# A minibinder at the surface of a DUF2493 protein

The target was a DUF2493 domain-containing protein from Prevotellaceae.

Target sequence: MYIAIVGSRNAGNINLAQELEKRINIMEGDAIVSGGARGIDTLAASYAKERNLKLIELRPDYAKYGRGATFIRNRAIVEAADMVVAFWDGESRGTKYSIDYANKIGRTTLIVSI

Starting binder: SYKEEIEEAYKKAKSASNKKELIEIVIKIAGDMIDEEDIKKMKNMSPDDLKLLAEIFYDLFKAMNEEDQ

All structures here were predicted, and every change in binding was computed from them rather than measured.

## Helix 4 against the target's aromatic and basic residues

The first variant combined D59E and E67G. Binder D59, on helix 4, lay against target Y97, hydrogen-bonded to it and formed a salt bridge with target K104, while binder E67, in a loop, only grazed target K96. The pair was predicted to weaken binding, so the starting design remained the parent. E59 kept the aspartate's contacts and added a bridge to target R75, and G67 made no lasting contact. These contacts did not explain the loss.

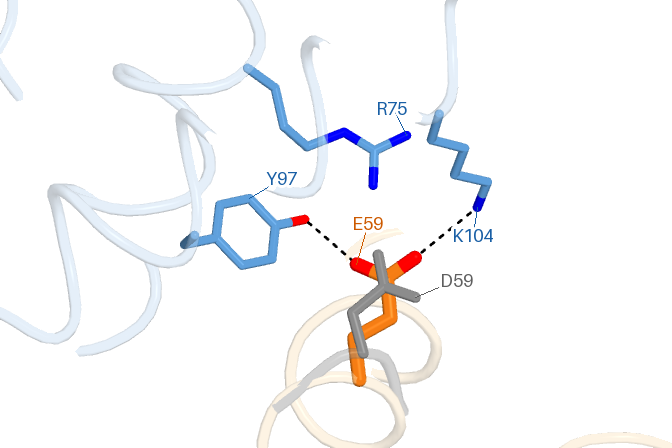
D59E with target R75, Y97 and K104, showing the old side chain in gray, the new one in orange and target residues in blue. Only one of the repeated predictions is pictured each time, with dashes for its possible hydrogen bonds; only those that persist from model to model count as bonds in the text.

L52W enlarged a helix 4 leucine that rested on target I72 and R75. With this mutation the target was expected to be held far more weakly, and it was dropped. The variant could not be placed reliably, perhaps because an indole was too large for the leucine's space.

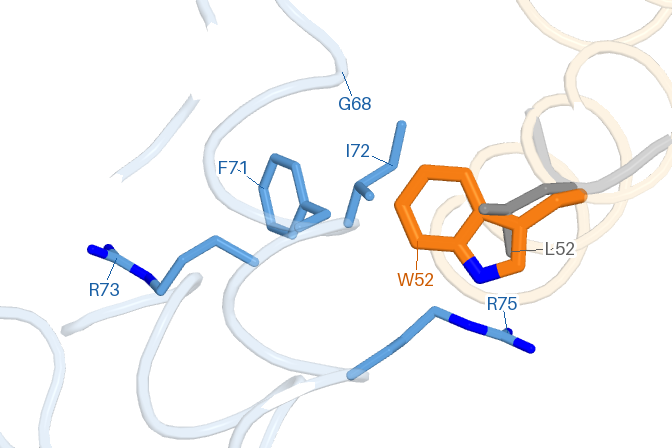
L52W laid onto the parent's pose, with target G68, F71, I72, R73 and R75.

I56M and A63G both altered helix 4, where binder I56 nestled among target F71, I72 and R75, and binder A63 just brushed target K96. The modelled complex was much less stable, with no trustworthy arrangement, and neither mutation was kept. Flexible methionine may have fitted less snugly, or glycine may have loosened the helix.

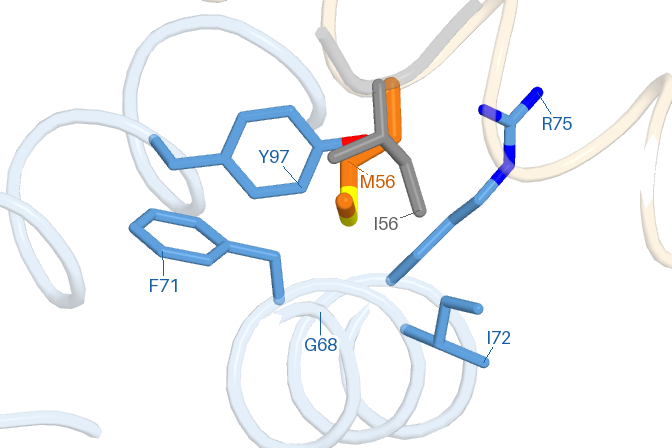
I56M with target G68, F71, I72, R75 and Y97.

D35Y and D59R replaced two binder aspartates: D35, in a loop and paired with target R67, and D59, beside target Y97 and K104. What followed was a severe predicted impairment, and the parent stood. No dependable binding mode emerged. Removing acids and adding an arginine probably suited this basic surface poorly, though the two effects could not be separated.

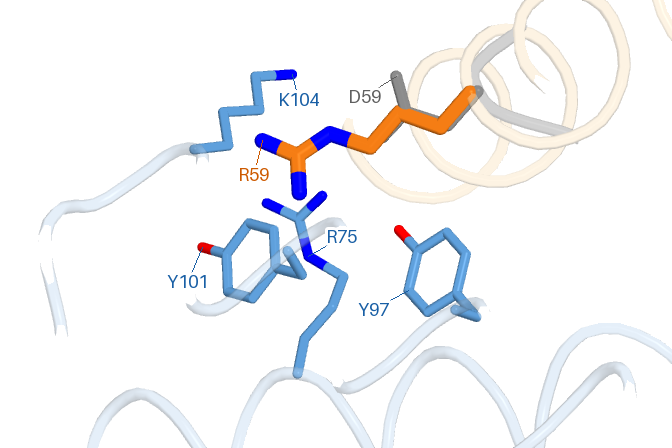
D59R laid onto the parent's pose, with target R75, Y97, Y101 and K104.

D59E was then made alone, lengthening the acid that met target Y97 and K104. The computed verdict was destabilizing, and the parent kept its aspartate. Glutamate made the same contacts, so in this background its extra methylene may have added flexibility for no return.

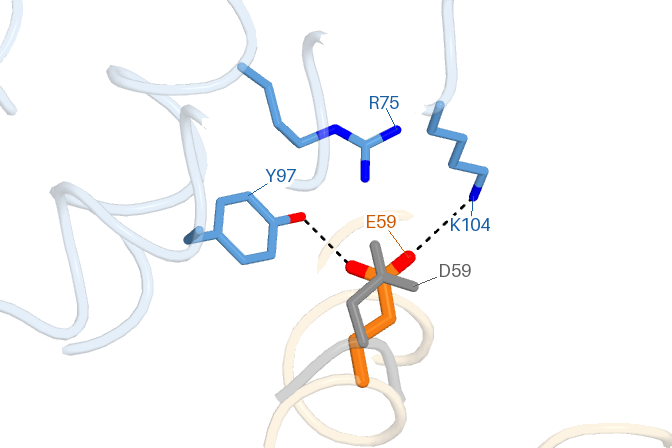
D59E with target R75, Y97 and K104.

## Around target K64 and Y65, and along helix 4

M45L changed a binder loop residue that leaned on target Y65. This was probably a better binder, by the prediction, and it became the parent. L45 touched target K64 as well as Y65. The branched, less mobile side chain may have settled more readily against the ring and the lysine's aliphatic stem.

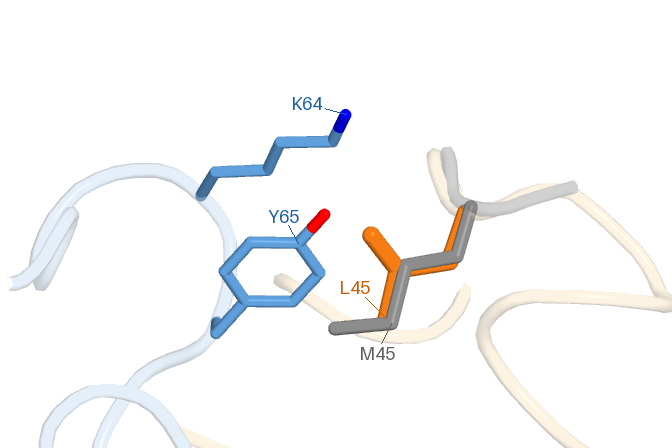
M45L with target K64 and Y65.

D49E and F57Y came together on helix 4. Binder D49 bridged to target K64 and both touched and hydrogen-bonded to target Y65, while binder F57 scarcely reached target G68. Their predicted effect was to strengthen binding, and both were carried forward. E49 preserved the aspartate's contacts, Y57 hydrogen-bonded to the G68 backbone, and binder K41 came to rest on target K64. The new hydroxyl offered an attractive explanation, but neither mutation was tested alone.

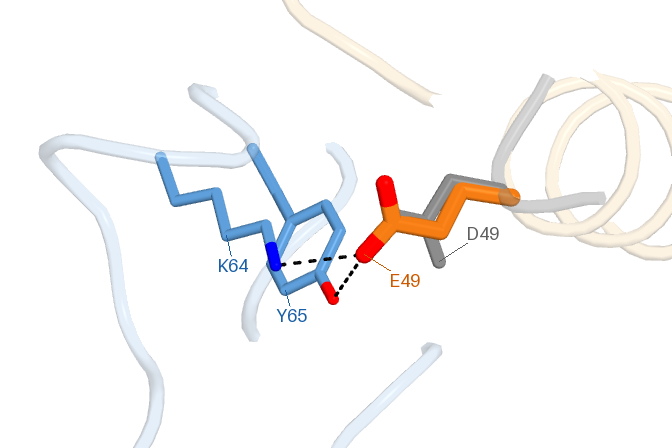
D49E with target K64 and Y65.

Next came Y58W with D59E. Binder Y58 had no persistent contact, and in this parent D59 made only its bridge to target K104. The variant was expected to hold the target about equally tightly and was not adopted. W58 stayed off the interface, and E59 added target R75 and Y97, but binder K41 lost its contact with target K64. Gains and losses may have cancelled.

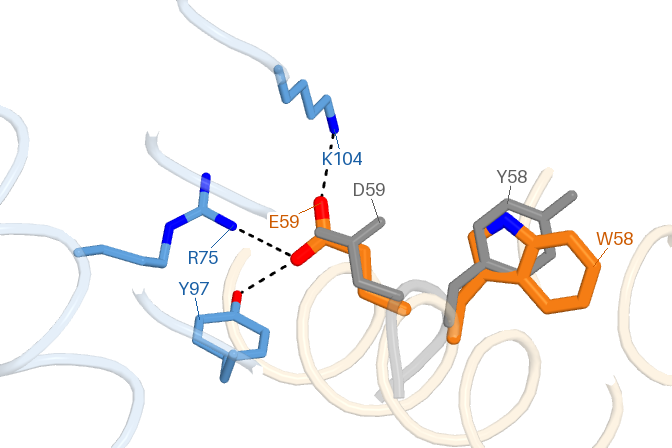
D59E and Y58W with target R75, Y97 and K104.

## Helix 3 and the hydrophobic face of helix 4

I39V trimmed a helix 3 residue that made no regular contact with the target. The modelled complex was about as stable as before, and the parent was retained. Valine was equally uninvolved, so the missing methyl group presumably mattered little.

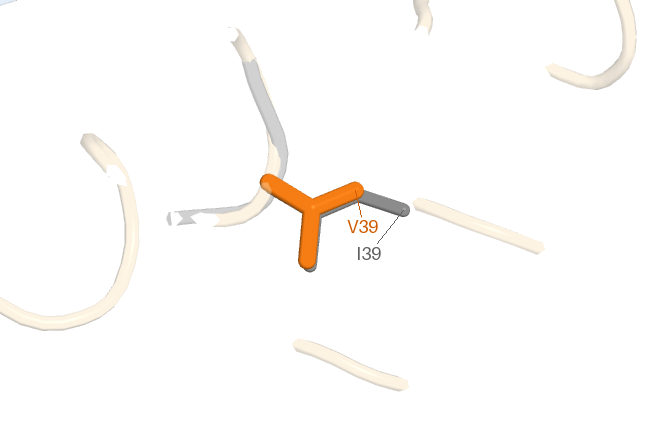
I39V, with no target residue near enough to draw.

K41M removed the charge from a helix 3 lysine that hydrogen-bonded to the backbone of target Y62 and lay along target A63 and K64. Predicted binding was badly impaired, and the lysine stayed. M41 touched only target G66. Binder D38 also stopped resting on target R67, and binder Y57 lost its bond to target G68. The lysine's amino group may therefore have helped position this whole edge of the binder.

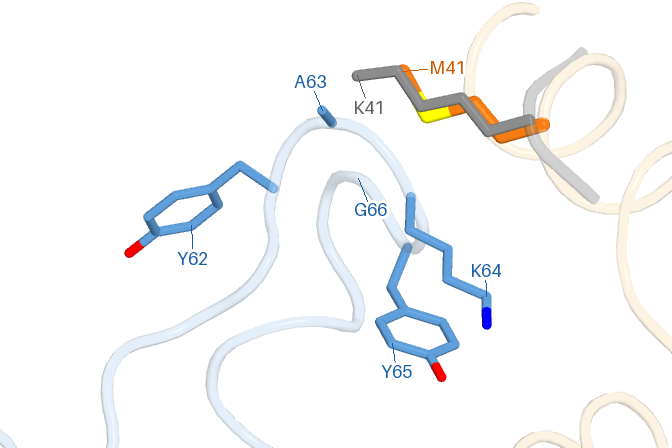
K41M with target Y62, A63, K64, Y65 and G66.

L52F and L60F put aromatic rings on helix 4, where L52 met target I72 and R75, and L60 met target F71 and Y97. The pair was computed to be strongly destabilizing and was discarded. F60 added target R93, and binder Y57 settled against target G68, but F52 lost target R75. Binder E49 also let go of target Y65, and binder K41 of target K64. The added bulk may have shifted the helix, with either ring responsible.

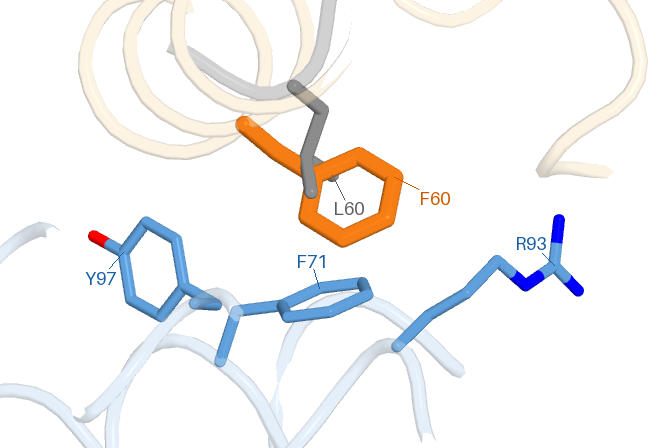
L60F with target F71, R93 and Y97.

D38E was paired with L52K. Binder D38, on helix 3, lay against target R67, bridging to its side chain and hydrogen-bonding to its backbone, while binder L52 covered target I72 and R75. The prediction was a much worse binder with no well-defined placement, and the parent held. A longer acid may have spoiled the fit to R67, or the lysine may have been repelled by R75.

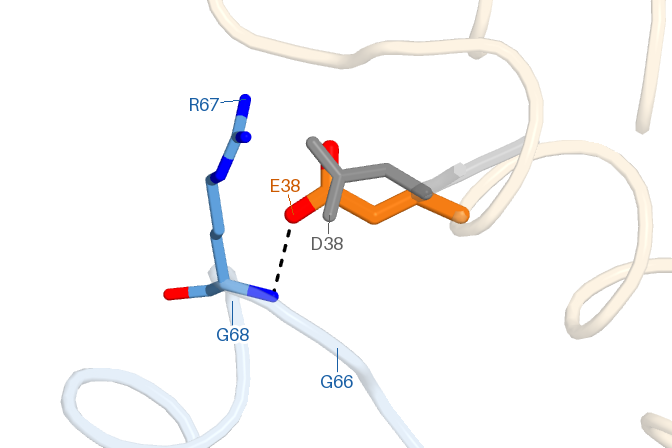
D38E with target G66, R67 and G68.

## The start and middle of helix 4

P47L replaced a proline early in helix 4 that did not consistently meet the target. It left predicted binding essentially as it was and was not kept. Leucine found no partner either, which probably explained the indifference.

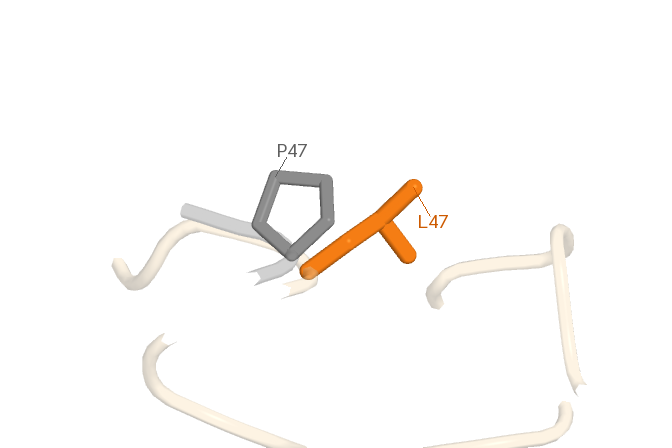
P47L, with no target residue close enough to show.

L52I and Y57E altered the leucine on target I72 and R75 and the tyrosine bonded to target G68. The expected hold on the target was weaker, and both were set aside. I52 touched only R75. E57 bridged to target R67, and binder M33 gained a backbone hydrogen bond to that residue, but binder D35 and D38 lost their bridges to it. Binder L60 also left target Y97. The new acid may have competed for an arginine that was already well paired.

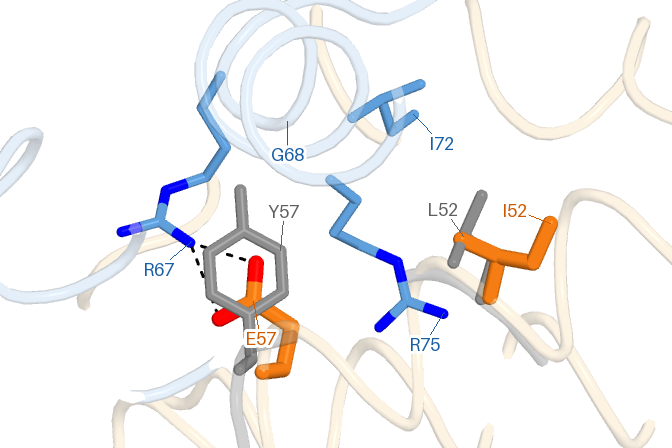
L52I and Y57E with target R67, G68, I72 and R75.

E49F exchanged the glutamate engaging target K64 and Y65 for a nonpolar ring. The computed complex was far less stable, and E49 remained. The geometry was too uncertain to read, but phenylalanine could supply neither the salt bridge nor the hydrogen bond, a likely cause of the loss.

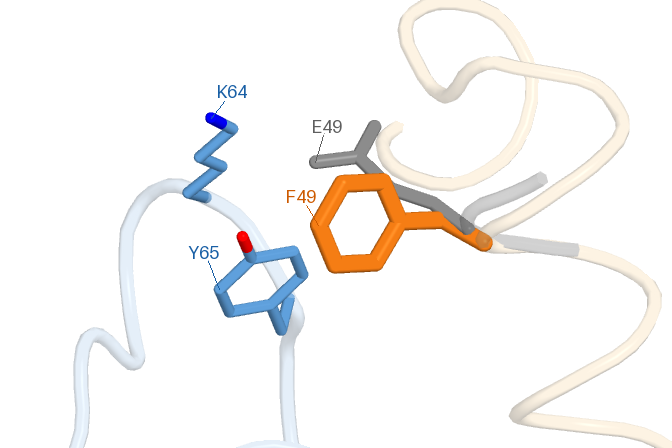
E49F with target K64 and Y65.

Y57K and E66D changed the tyrosine bonded to the target's G68 backbone and a binder loop glutamate with no stable partner. A large predicted impairment followed, and neither was retained. No convincing placement was found. A lysine near target R67 might have been repelled, although E66D could not be excluded.

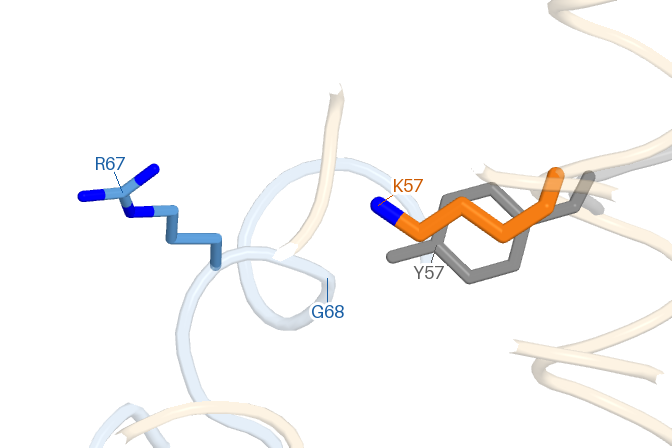
Y57K with target R67 and G68.

## Helix 4 near target R93 and K96

D59E was combined with M64D. Binder D59 bridged to target K104, and binder M64, late in helix 4, only skimmed target R93. The computed verdict was stabilizing, and this variant became the parent. D64 formed a salt bridge with R93, while E59 kept K104, bridged to target R75, and lay against target Y97 with a hydrogen bond. Since earlier D59E variants had brought no gain, the R93 bridge was a plausible contributor, but M64D was never tried alone.

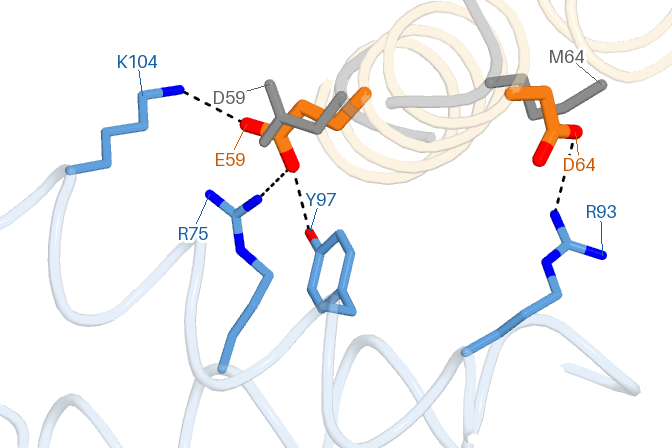
D59E and M64D with target R75, R93, Y97 and K104.

N65H and E66P altered the end of helix 4 and the adjoining loop. Binder N65 had no sustained contact, whereas E66 in this parent bridged to target K96. The change was probably neutral for predicted binding and was not adopted. Neither new residue engaged the target, suggesting that this peripheral bridge was worth little.

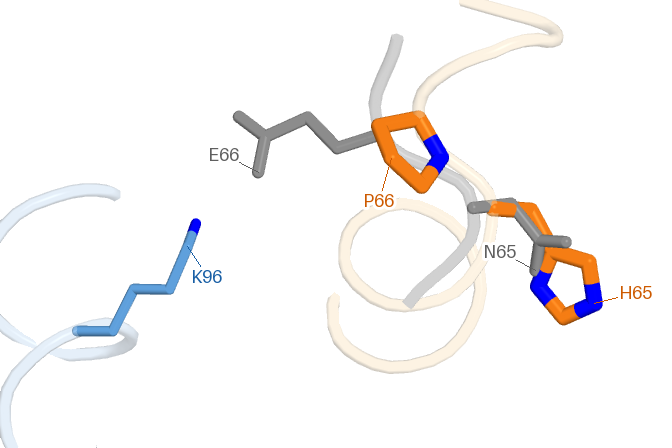
E66P and N65H with target K96.

## What the target wants from a binder

The best design carried M45L, D49E, F57Y, D59E and M64D. Its interface was confidently modelled, and it was predicted to bind far better than the start.

Final binder: SYKEEIEEAYKKAKSASNKKELIEIVIKIAGDMIDEEDIKKMKNLSPDELKLLAEIYYELFKADNEEDQ

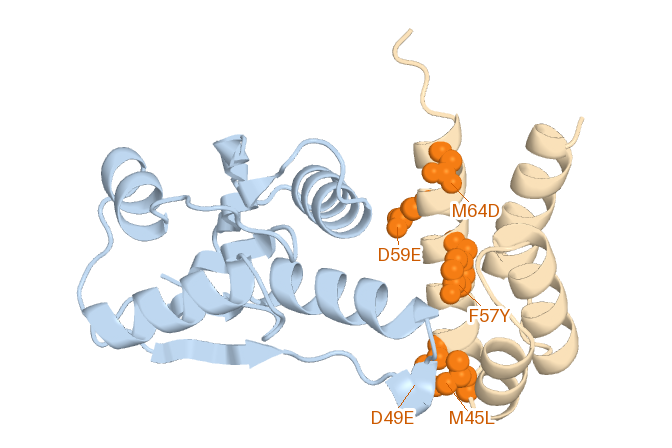
The whole final complex, with the target pale blue, the binder pale orange and side chains that differ from the start as orange spheres.

The predictions favored an aliphatic core of binder L52, L53, I56 and L60 over target F71, I72, R75 and Y97, with binder L45 against target K64 and Y65. Every variant that replaced L52 fared worse, though only tryptophan was tested alone.

Around that core they favored acids facing the target's bases: binder D35 and D38 at R67, E49 at K64, E55 and E59 at R75 and K104, and D64 at R93. Glutamate at binder position 59 depended on context and was part of a gain only alongside D64. They also favored hydrogen-bond donors reaching the target backbone, binder K41 to Y62 and binder Y57 to G68.

They disfavored variants with bulkier rings in the core, nonpolar replacements for binder K41 or E49, new positive charges facing the target, or a charge of either sign at binder position 57. Mutations away from the interface, at binder positions 39 and 47, made little predicted difference.